Researcher: The target is Essential protein Yae1, N terminal, from Methanobrevibacter: MHKGDFIQEYIEEKEEIAMQKGKEEGKKEGREEGIKEGEMKGMKKGEKRGIEKGKEEGRKEGEIKGKIDLIKKQLNNEIISVNIAIKELITMNCETKTISQITGLSEKEIQTITN

The starting antibody Fv, numbered sequentially along each chain, is: VH: DVQLQESGPSLVKPSQTLSLTCSVTGDVSKVNSWSWIRKFPGNRLEYMGFVNDEGVTGYNPSLKSRISITRDTSKNQYYLDLNSVTTEDTATYYCANSRLQYWGQGTLVTVSA VL: DIVLTQSPATLSVTPGNSVSLSCRASQSVDTELHWYQQKSHESPRLLIKYALLRVSGIPSRFSGSGSGTDFTLSINSVETEDFGMYFCQQGFQLPYTFGGGTKLEIK

Here is the predicted structure of the unmutated complex.
């Protein structure tokens, strides 16, 4: 068994947990009705939307960081090639500067081998 | 730059363990993984395995039960042990960094009775 | 294991002429194909990394091309110091493997 299989299972577990949390908050958002408490309900609804949006952004940021850390580990253990690492980082919309730091290739070299 | 040099016996008897040392000097902070490669008579090159900066190893399956690559980072030395050698293990042995950019000069090891 | 087949096995050339050396992989290695020169009693010297990238200090007469399974090392206007063995190596998957080499010799 390659170490890459173990790391992939870890990432998949974290994604499942985050998804379940997102569903619970969505159900709470739809309860608003009645305008009698206008500003107070507006502030409370805005707070719930802010929390839900912040959680989703935090989940996506953590997911991206986790994938980058996995790629670095796989490169260090020679489980994946540099070409594969570059393709995955590009798919994740990582900046060329970040890809350069991870792979040790210059930005120009990365552009040359990826066209 | 990084310099690598192999050292060890040039003659080993069959059934013995071949033990070599790779000594690394220069800018060692840029290199985090070390490999052993051998070149047989007839110009065939074989990748043997690596050890990285966390002590993780990976070996060529053709050598799996016979090979051990270890390190002493305080001395910047990396070691190859190849057990139960035969005359077919006669080769020039090289150490190199990961991605095989920097190579040692190589050391010829002859396995002979 | 990924097999790398180099051709020709021997290439005789008069200095000043240009040559191309072929390396073919048994399966795709993307651009994880590297070229080395090895002269008698010396260690391999990396010339081209990732199929296309000339290593610093390597003369501009050396160039590489290809991706996937078919790769070429080109030497424009061969010089006398270029004679020796040339190997390709794949870094795409373990165990890394080398081609059988092309001997470049004076005609």
């Amino acid at each position: 068994m390659h170490k890459g299989d173990f790391i992939q299972e870890y990432i998949e577990e974290k994604e499942e947990i985050a998804m379940q949390k997102g569903k619970e908050e969505g159900k709470k958002e739809g309860r608003e009705e009645g305008i009698k408490e206008g500003e107070m309900k507006g502030m409370k609804k805005g707070e719930k939307r802010g929390i839900e949006k912040g959680k989703e952004e935090g989940r996506k940021e953590g997911e991206i960081k986790g994938k980058i850390d996995l790629i670095k580990k796989q490169l260090n253990n020679e489980i994946i090639s540099v070409n594969i690492a570059i393709k995955e980082l590009i798919t994740m919309n990582c900046e060329t500067k970040t890809i350069s730091q991870i792979t040790g290739l210059s930005e120009k070299e990365i552009q040359t081998i990826t066209n | 730059d990084v310099q690598l040099q192999e050292s060890g016996p040039s003659l080993v008897k069959p059934s013995q363990t071949l033990s070599l040392t790779c000594s690394v000097t220069g800018d060692v902070s840029k290199v985090n993984s070390w490999s052993w490669i051998r070149k047989f008579p007839g110009n065939r090159l074989e990748y043997m395995g690596f050890v990285n900066d966390e002590g993780v190893t990976g070996y060529n399956p053709s050598l799996k039960s016979r090979i051990s690559i270890t390190r002493d980072t305080s001395k910047n030395q990396y070691y190859l042990d190849l057990n139960s050698v035969t005359t077919e293990d006669t080769a020039t042995y090289y150490c190199a960094n990961s991605r095989l950019q920097y190579w040692g000069q190589g050391t010829l090891v002859t396995v002979s009775a | 294991d990924i097999v790398l087949t180099q051709s020709p096995a021997t290439l005789s050339v008069t200095p000043g002429n240009s040559v191309s050396l072929s390396c073919r992989a048994s399966q795709s290695v993307d651009t994880e194909l590297h070229w080395y020169q090895q002269k008698s009693h010396e260690s391999p010297r990396l010339l081209i990394k990732y199929a296309l990238l000339r290593v610093s200090g390597i003369p501009s007469r050396f160039s590489g091309s290809g991706s996937g399974t078919d790769f070429t090392l080109s030497i424009n206007s061969v010089e006398t110091e270029d004679f020796g063995m040339y190997f390709c190596q794949q870094g795409f998957q373990l165990p890394y493997t080398f081609g059988g080499g092309t001997k470049l010799e004076i005609k």

Modeller: All structures here are computed, and the binding outcomes come from assessing those predicted interfaces rather than from measurement.

Researcher: Light G91 grazes target S81, and light F92 rests against target I84. Would light G91->A/F92->R be a step backward?

Modeller: No, a predicted step forward, and it becomes the baseline. Both positions keep their partners. Light E32 gains a hydrogen bond to target S81 but loses some contact with V82, and heavy R99 bonds to the target's T103 backbone. Alanine may steady the loop, and arginine can lay its stem along I84 with its charge exposed, but neither mutation can be credited separately.

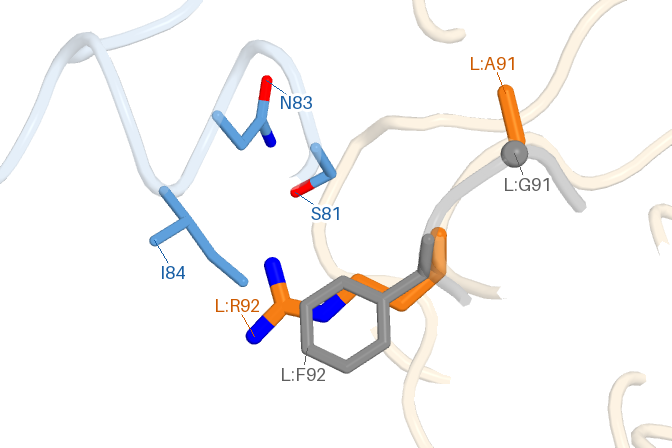
Light G91->A/F92->R near target S81, N83 and I84, with old side chains gray, new ones orange and target residues blue. These views use one predicted model apiece and draw its polar contacts as dashes; only those that persist from model to model count as bonds in the text.

Researcher: What would you expect from light R92->Y, replacing that arginine against target I84?

Modeller: Expect much weaker binding. The tyrosine finds no lasting partner and the antibody shifts, separating heavy F50 from target N77 and heavy R99 from T103. A rigid ring may adapt to this spot less readily than arginine's flexible chain.

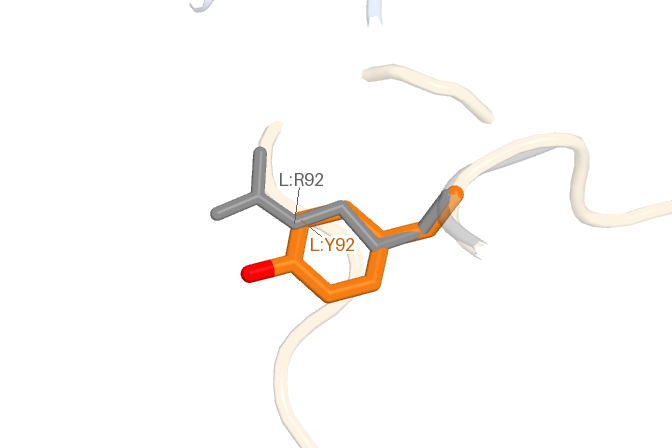
Light R92->Y, with no target residue near enough to draw.

Researcher: Light E32 touches target S81 and N83, hydrogen bonding to S81 and to the backbone of V82 and N83. Would light E32->Y bind weaker than the baseline, or stronger?

Modeller: Far weaker, most likely, and the prediction cannot place the antibody reliably. Backbone amides at the start of a helix, as here, often welcome a carboxylate. A bulky, neutral ring probably cannot stand in for one.

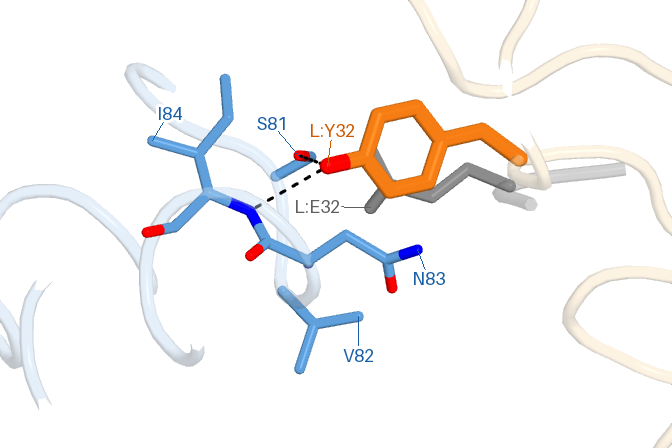
Light E32->Y beside target S81, V82, N83 and I84.

Researcher: Would light E32->D, at that same site on target S81 to N83, set the binder back?

Modeller: No, predicted binding improves, and this is the new baseline. Aspartate keeps the bonds to target S81 and the N83 backbone, giving up the one to V82, while light L94 comes against target E78. The shorter acid may offer the same charge with less flexibility to lose on binding.

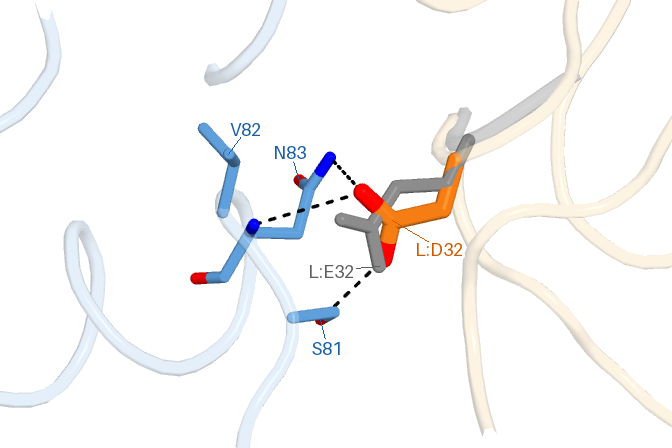
Light E32->D beside target S81, V82 and N83.

Researcher: Heavy F50 lies against target N77 and E78. What should happen with heavy F50->E?

Modeller: Binding is expected to fall sharply, with no dependable binding geometry. The mutation removes a broad contact surface and puts a negative charge near target E78, so lost packing and repulsion could both contribute.

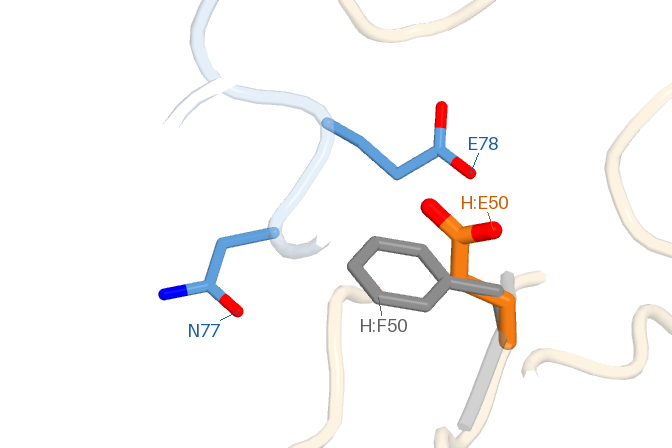
Heavy F50->E with target N77 and E78.

Researcher: Heavy E54 forms a salt bridge with target K73, and light L53 covers target E109, T112 and I113. Is heavy E54->V/light L53->E weaker or stronger?

Modeller: Much weaker, the prediction says, and the arrangement of the complex becomes uncertain. Valine cannot make the salt bridge, while glutamate brings like charge toward target E109 in place of a hydrophobic contact. Either could be responsible.

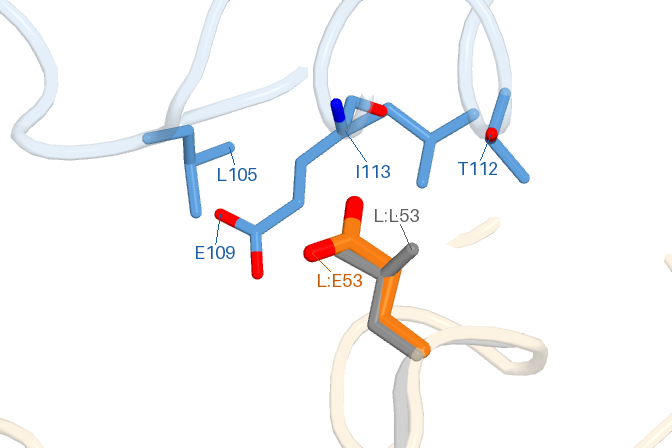
Light L53->E with target L105, E109, T112 and I113.

Researcher: Light T31 hydrogen bonds to target N83, and light Y96 to target E78. Changing both along with that leucine, would light T31->N/L53->P/Y96->W be a step backward?

Modeller: Yes, a large one in the model. Light N31 and W96 only brush their partners, and P53 reaches just target T112. Heavy S33 gains a bond to target E78, but the bonds from heavy N52 and light D32 to the target backbone disappear. The damage appears spread across the interface.

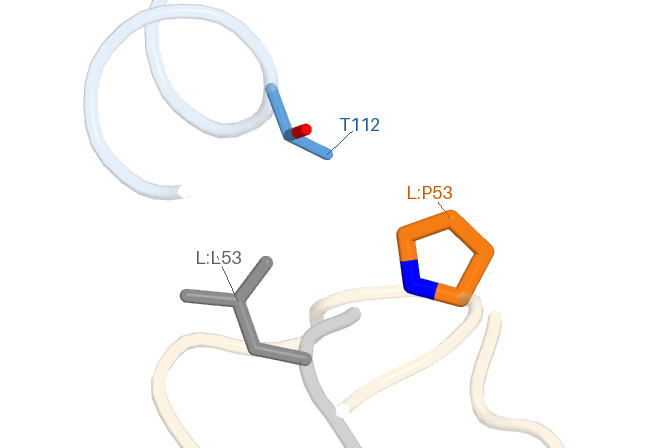
Light L53->P beside target T112.

Researcher: Heavy F50 contacts target N77 and E78, light D32 holds S81 and N83, and light L53 covers E109, T112 and I113. What would you expect of heavy F50->S/light D32->S/L53->Y?

Modeller: Expect far weaker binding, with no trustworthy placement on the target. The serines remove a packing ring and a carboxylate, and tyrosine may be too large for the leucine's place. Their separate costs are unknown.

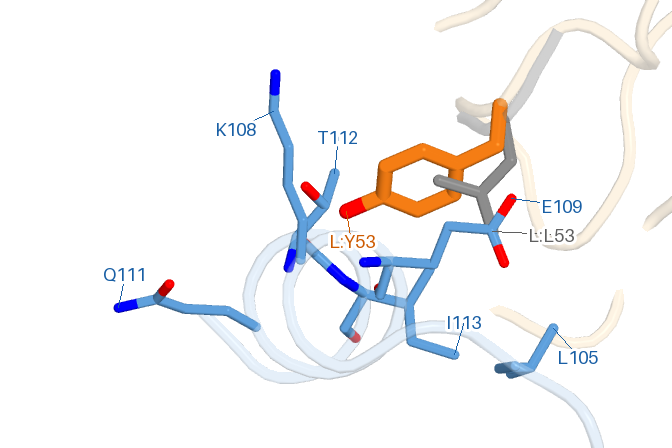
Light L53->Y with target L105, K108, E109, Q111, T112 and I113.

Researcher: Heavy S33 skims target E78, heavy N52 bonds to N77 and the N76 backbone, and light R92 meets I84. Does heavy S33->G/N52->S/light R92->T bind weaker or stronger?

Modeller: Considerably weaker, most likely. Heavy G33 has no stable contact, heavy S52 keeps only the N77 bond, and light T92 grazes target S81 instead of I84. The antibody moves, breaking light K49's salt bridge with target E109 and light L94's contact with E78. The smaller residues may not span the same gaps.

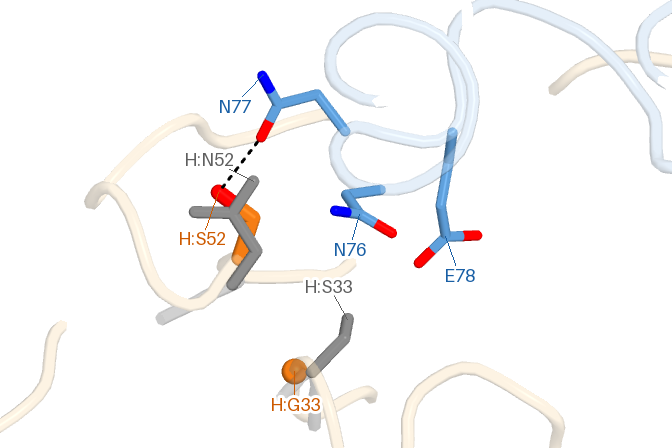
Heavy S33->G/N52->S near target N76, N77 and E78.

Researcher: Heavy D53 hydrogen bonds to target N76. Would heavy D53->N lose ground?

Modeller: No, the prediction is more like standing still, so the baseline stays. Asparagine keeps the bond, and heavy S33 adds one to target E78. The neutral amide of N76 can pair with an acid or another amide, so charge seems dispensable here.

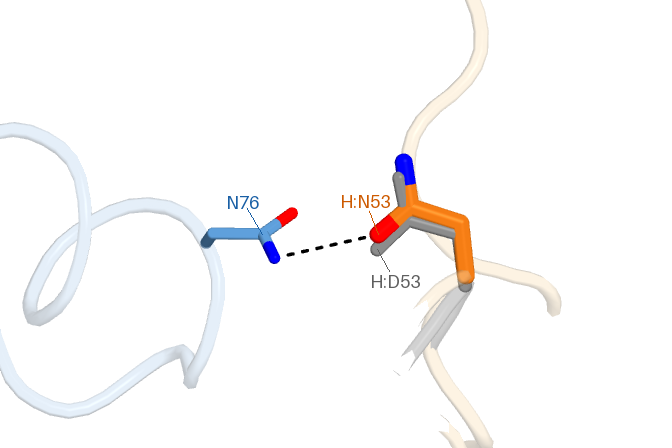
Heavy D53->N beside target N76.

Researcher: Heavy V56 leans on target N77, and light D32 grips S81 and N83. What do you expect from heavy V56->T/light D32->Y?

Modeller: Much weaker predicted binding, without a settled position on the target. Tyrosine at light 32 did that by itself earlier, so it is the likelier cause, and we learn little about the threonine.

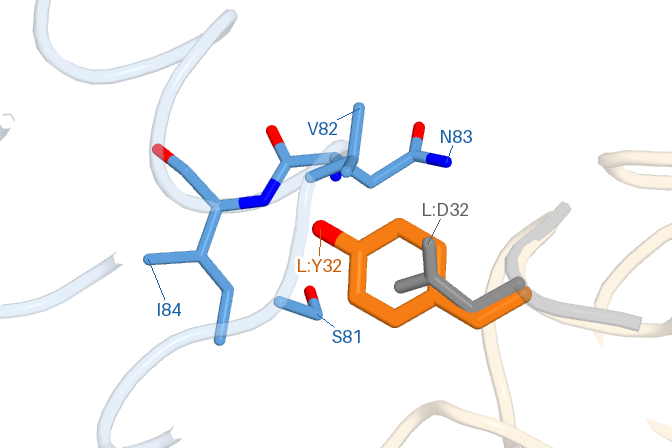
Light D32->Y with target S81, V82, N83 and I84.

Researcher: Light D30 touches target N83 and forms a salt bridge with K87, light A91 grazes S81, and light Y96 bonds to E78. Is light D30->Y/A91->F/Y96->F weaker or stronger?

Modeller: Far weaker, by prediction. Light Y30 loses both partners, F91 still only grazes S81, and F96 touches E78 without the hydroxyl needed to bond. Heavy N52, heavy R99 and light D32 also lose bonds to the target backbone. Aromatic surface seems a poor trade for those polar pairings.

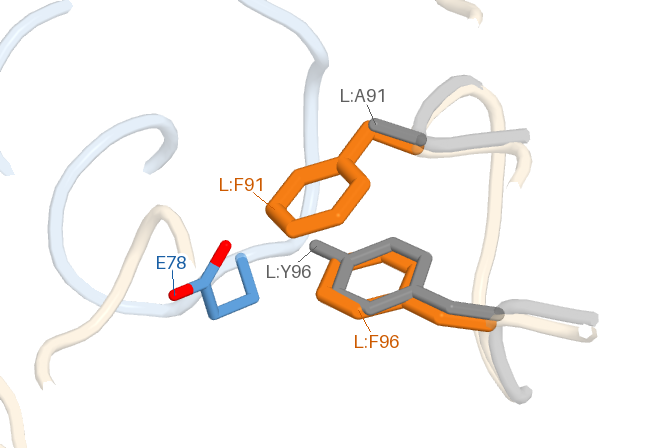
Light A91->F/Y96->F near target E78.

Researcher: Heavy N52 bonds to target N76 and N77, light L53 covers E109, T112 and I113, and light A91 sits by S81. Would heavy N52->Q/light L53->V/A91->Y be a setback?

Modeller: Yes, modelled binding worsens greatly. Heavy Q52 switches to the N77 backbone, light V53 misses I113, and light Y91 makes only glancing contacts. Heavy S33 gains a bond to target E78, but heavy F50 and V56 leave N77, and heavy D53 leaves N76. The longer glutamine may displace its loop, though it is not tried alone.

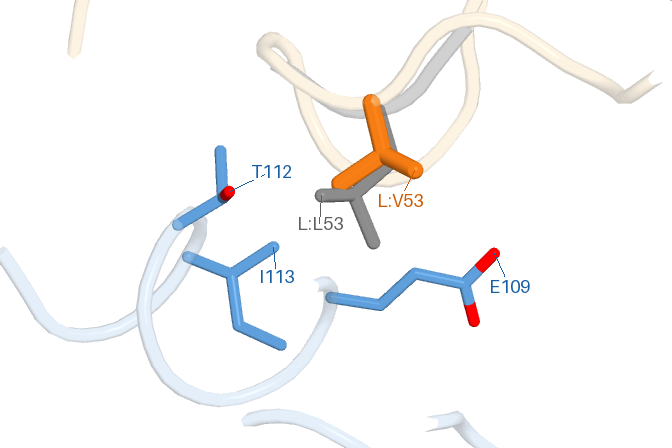
Light L53->V with target E109, T112 and I113.

Researcher: Light K49 pairs with target E109, and light L52 touches T112 and I113. Including the asparagine at target N76 and N77, what would heavy N52->H/light K49->H/L52->K do?

Modeller: Expect a steep drop in binding. Heavy H52 holds N77, but both it and heavy D53 let go of N76, and light H49 loses the salt bridge. Light K52 bonds to the T112 backbone and light T31 reaches I113, which apparently cannot make up for those losses.

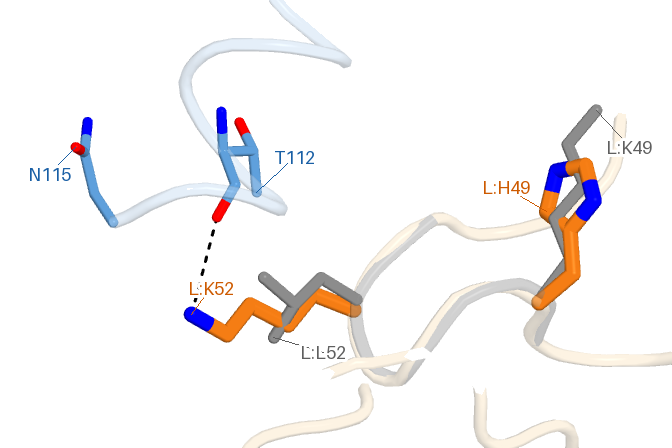
Light K49->H/L52->K near target T112 and N115.

Researcher: Heavy D53 bonds to target N76, heavy S98 has no consistent partner, and light T31 bonds to target N83. Would heavy D53->N/S98->T/light T31->I bind weaker or stronger?

Modeller: Stronger, most likely, making it the baseline. Heavy N53 keeps its bond, heavy T98 meets target E78, and light I31 lies against N83 and I113. Heavy R99 exchanges its T103 bond for a salt bridge with E78 and contact with V82, while light D30 and D32 each give up some contact with N83. Heavy D53->N was neutral alone, so the added nonpolar surface of the other mutations may be what helps.

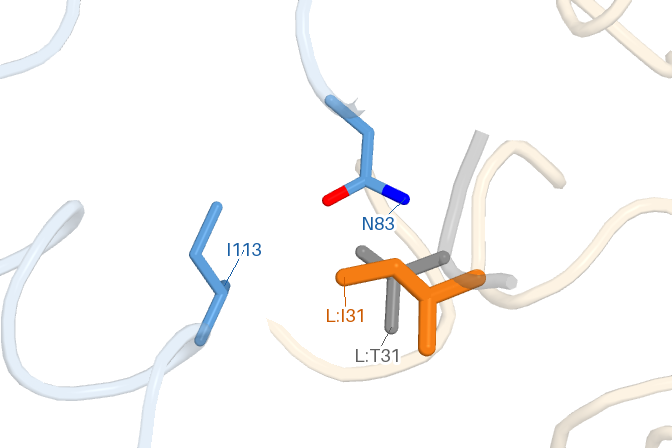
Light T31->I with target N83 and I113.

Researcher: Light D30 now hydrogen bonds to target N83 and pairs with K87, light A91 skims S81, and light Y96 bonds to E78. Would light D30->Y/A91->V/Y96->L be a step backward?

Modeller: Yes, predicted binding is much poorer. Light Y30 and V91 hardly reach the target, light L96 loses E78, and heavy R99 leaves V82. Removing the acid and the hydroxyl together again looks costly.

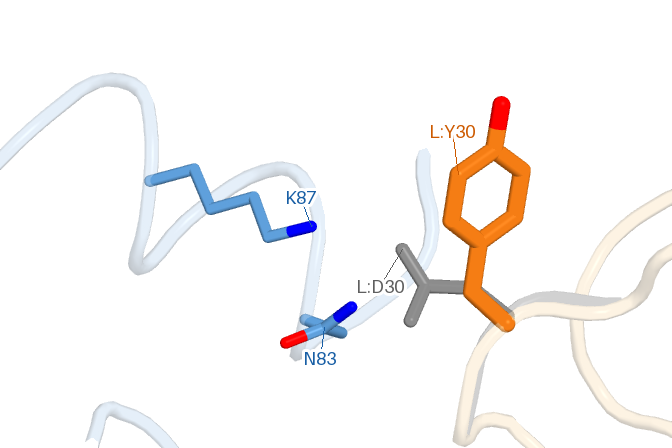
Light D30->Y near target N83 and K87.

Researcher: Which design comes out best overall?

Modeller: The one carrying heavy D53->N/S98->T and light T31->I/E32->D/G91->A/F92->R. It is predicted to bind far better than the start, with a confidently modelled interface: VH: DVQLQESGPSLVKPSQTLSLTCSVTGDVSKVNSWSWIRKFPGNRLEYMGFVNNEGVTGYNPSLKSRISITRDTSKNQYYLDLNSVTTEDTATYYCANTRLQYWGQGTLVTVSA VL: DIVLTQSPATLSVTPGNSVSLSCRASQSVDIDLHWYQQKSHESPRLLIKYALLRVSGIPSRFSGSGSGTDFTLSINSVETEDFGMYFCQQARQLPYTFGGGTKLEIK

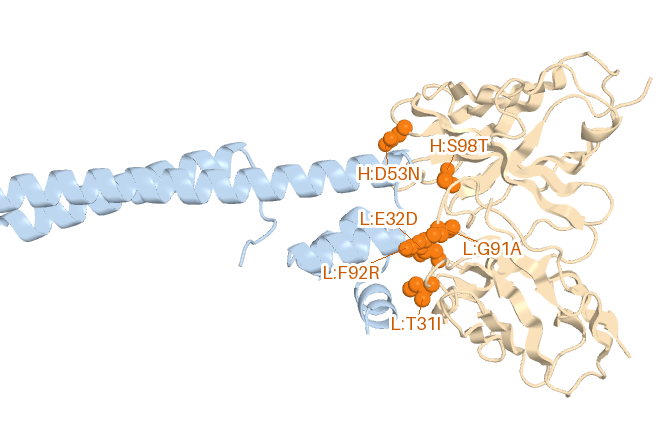
The final complex, with the target pale blue, the binder pale orange and the mutated side chains as orange spheres.

Researcher: What does this target want from a binder?

Modeller: The predictions favor a short acid at light 32 for target S81 and N83, and another at light 30 for K87. Around target E78 they favor the ring of heavy F50, the hydroxyl of light Y96 and the positive charge of heavy R99, with heavy T98 and light L94 alongside. Target N76 and N77 suit asparagine at heavy 52, either aspartate or asparagine at heavy 53, and valine at heavy 56.

Along the target's last helix, the favored arrangement has light K49 pairing with E109, light L53 covering E109, T112 and I113, and light I31 bridging to N83. Light Y50 lies against target V82 and L105, and light R92 against I84.

The clearest things to avoid are tyrosine at light 32 or 92 and glutamate at heavy 50, each predicted to hurt badly alone. Enlarging light A91 or replacing heavy N52, light D30, L53 or Y96 also fares poorly, but only combined mutations support those warnings.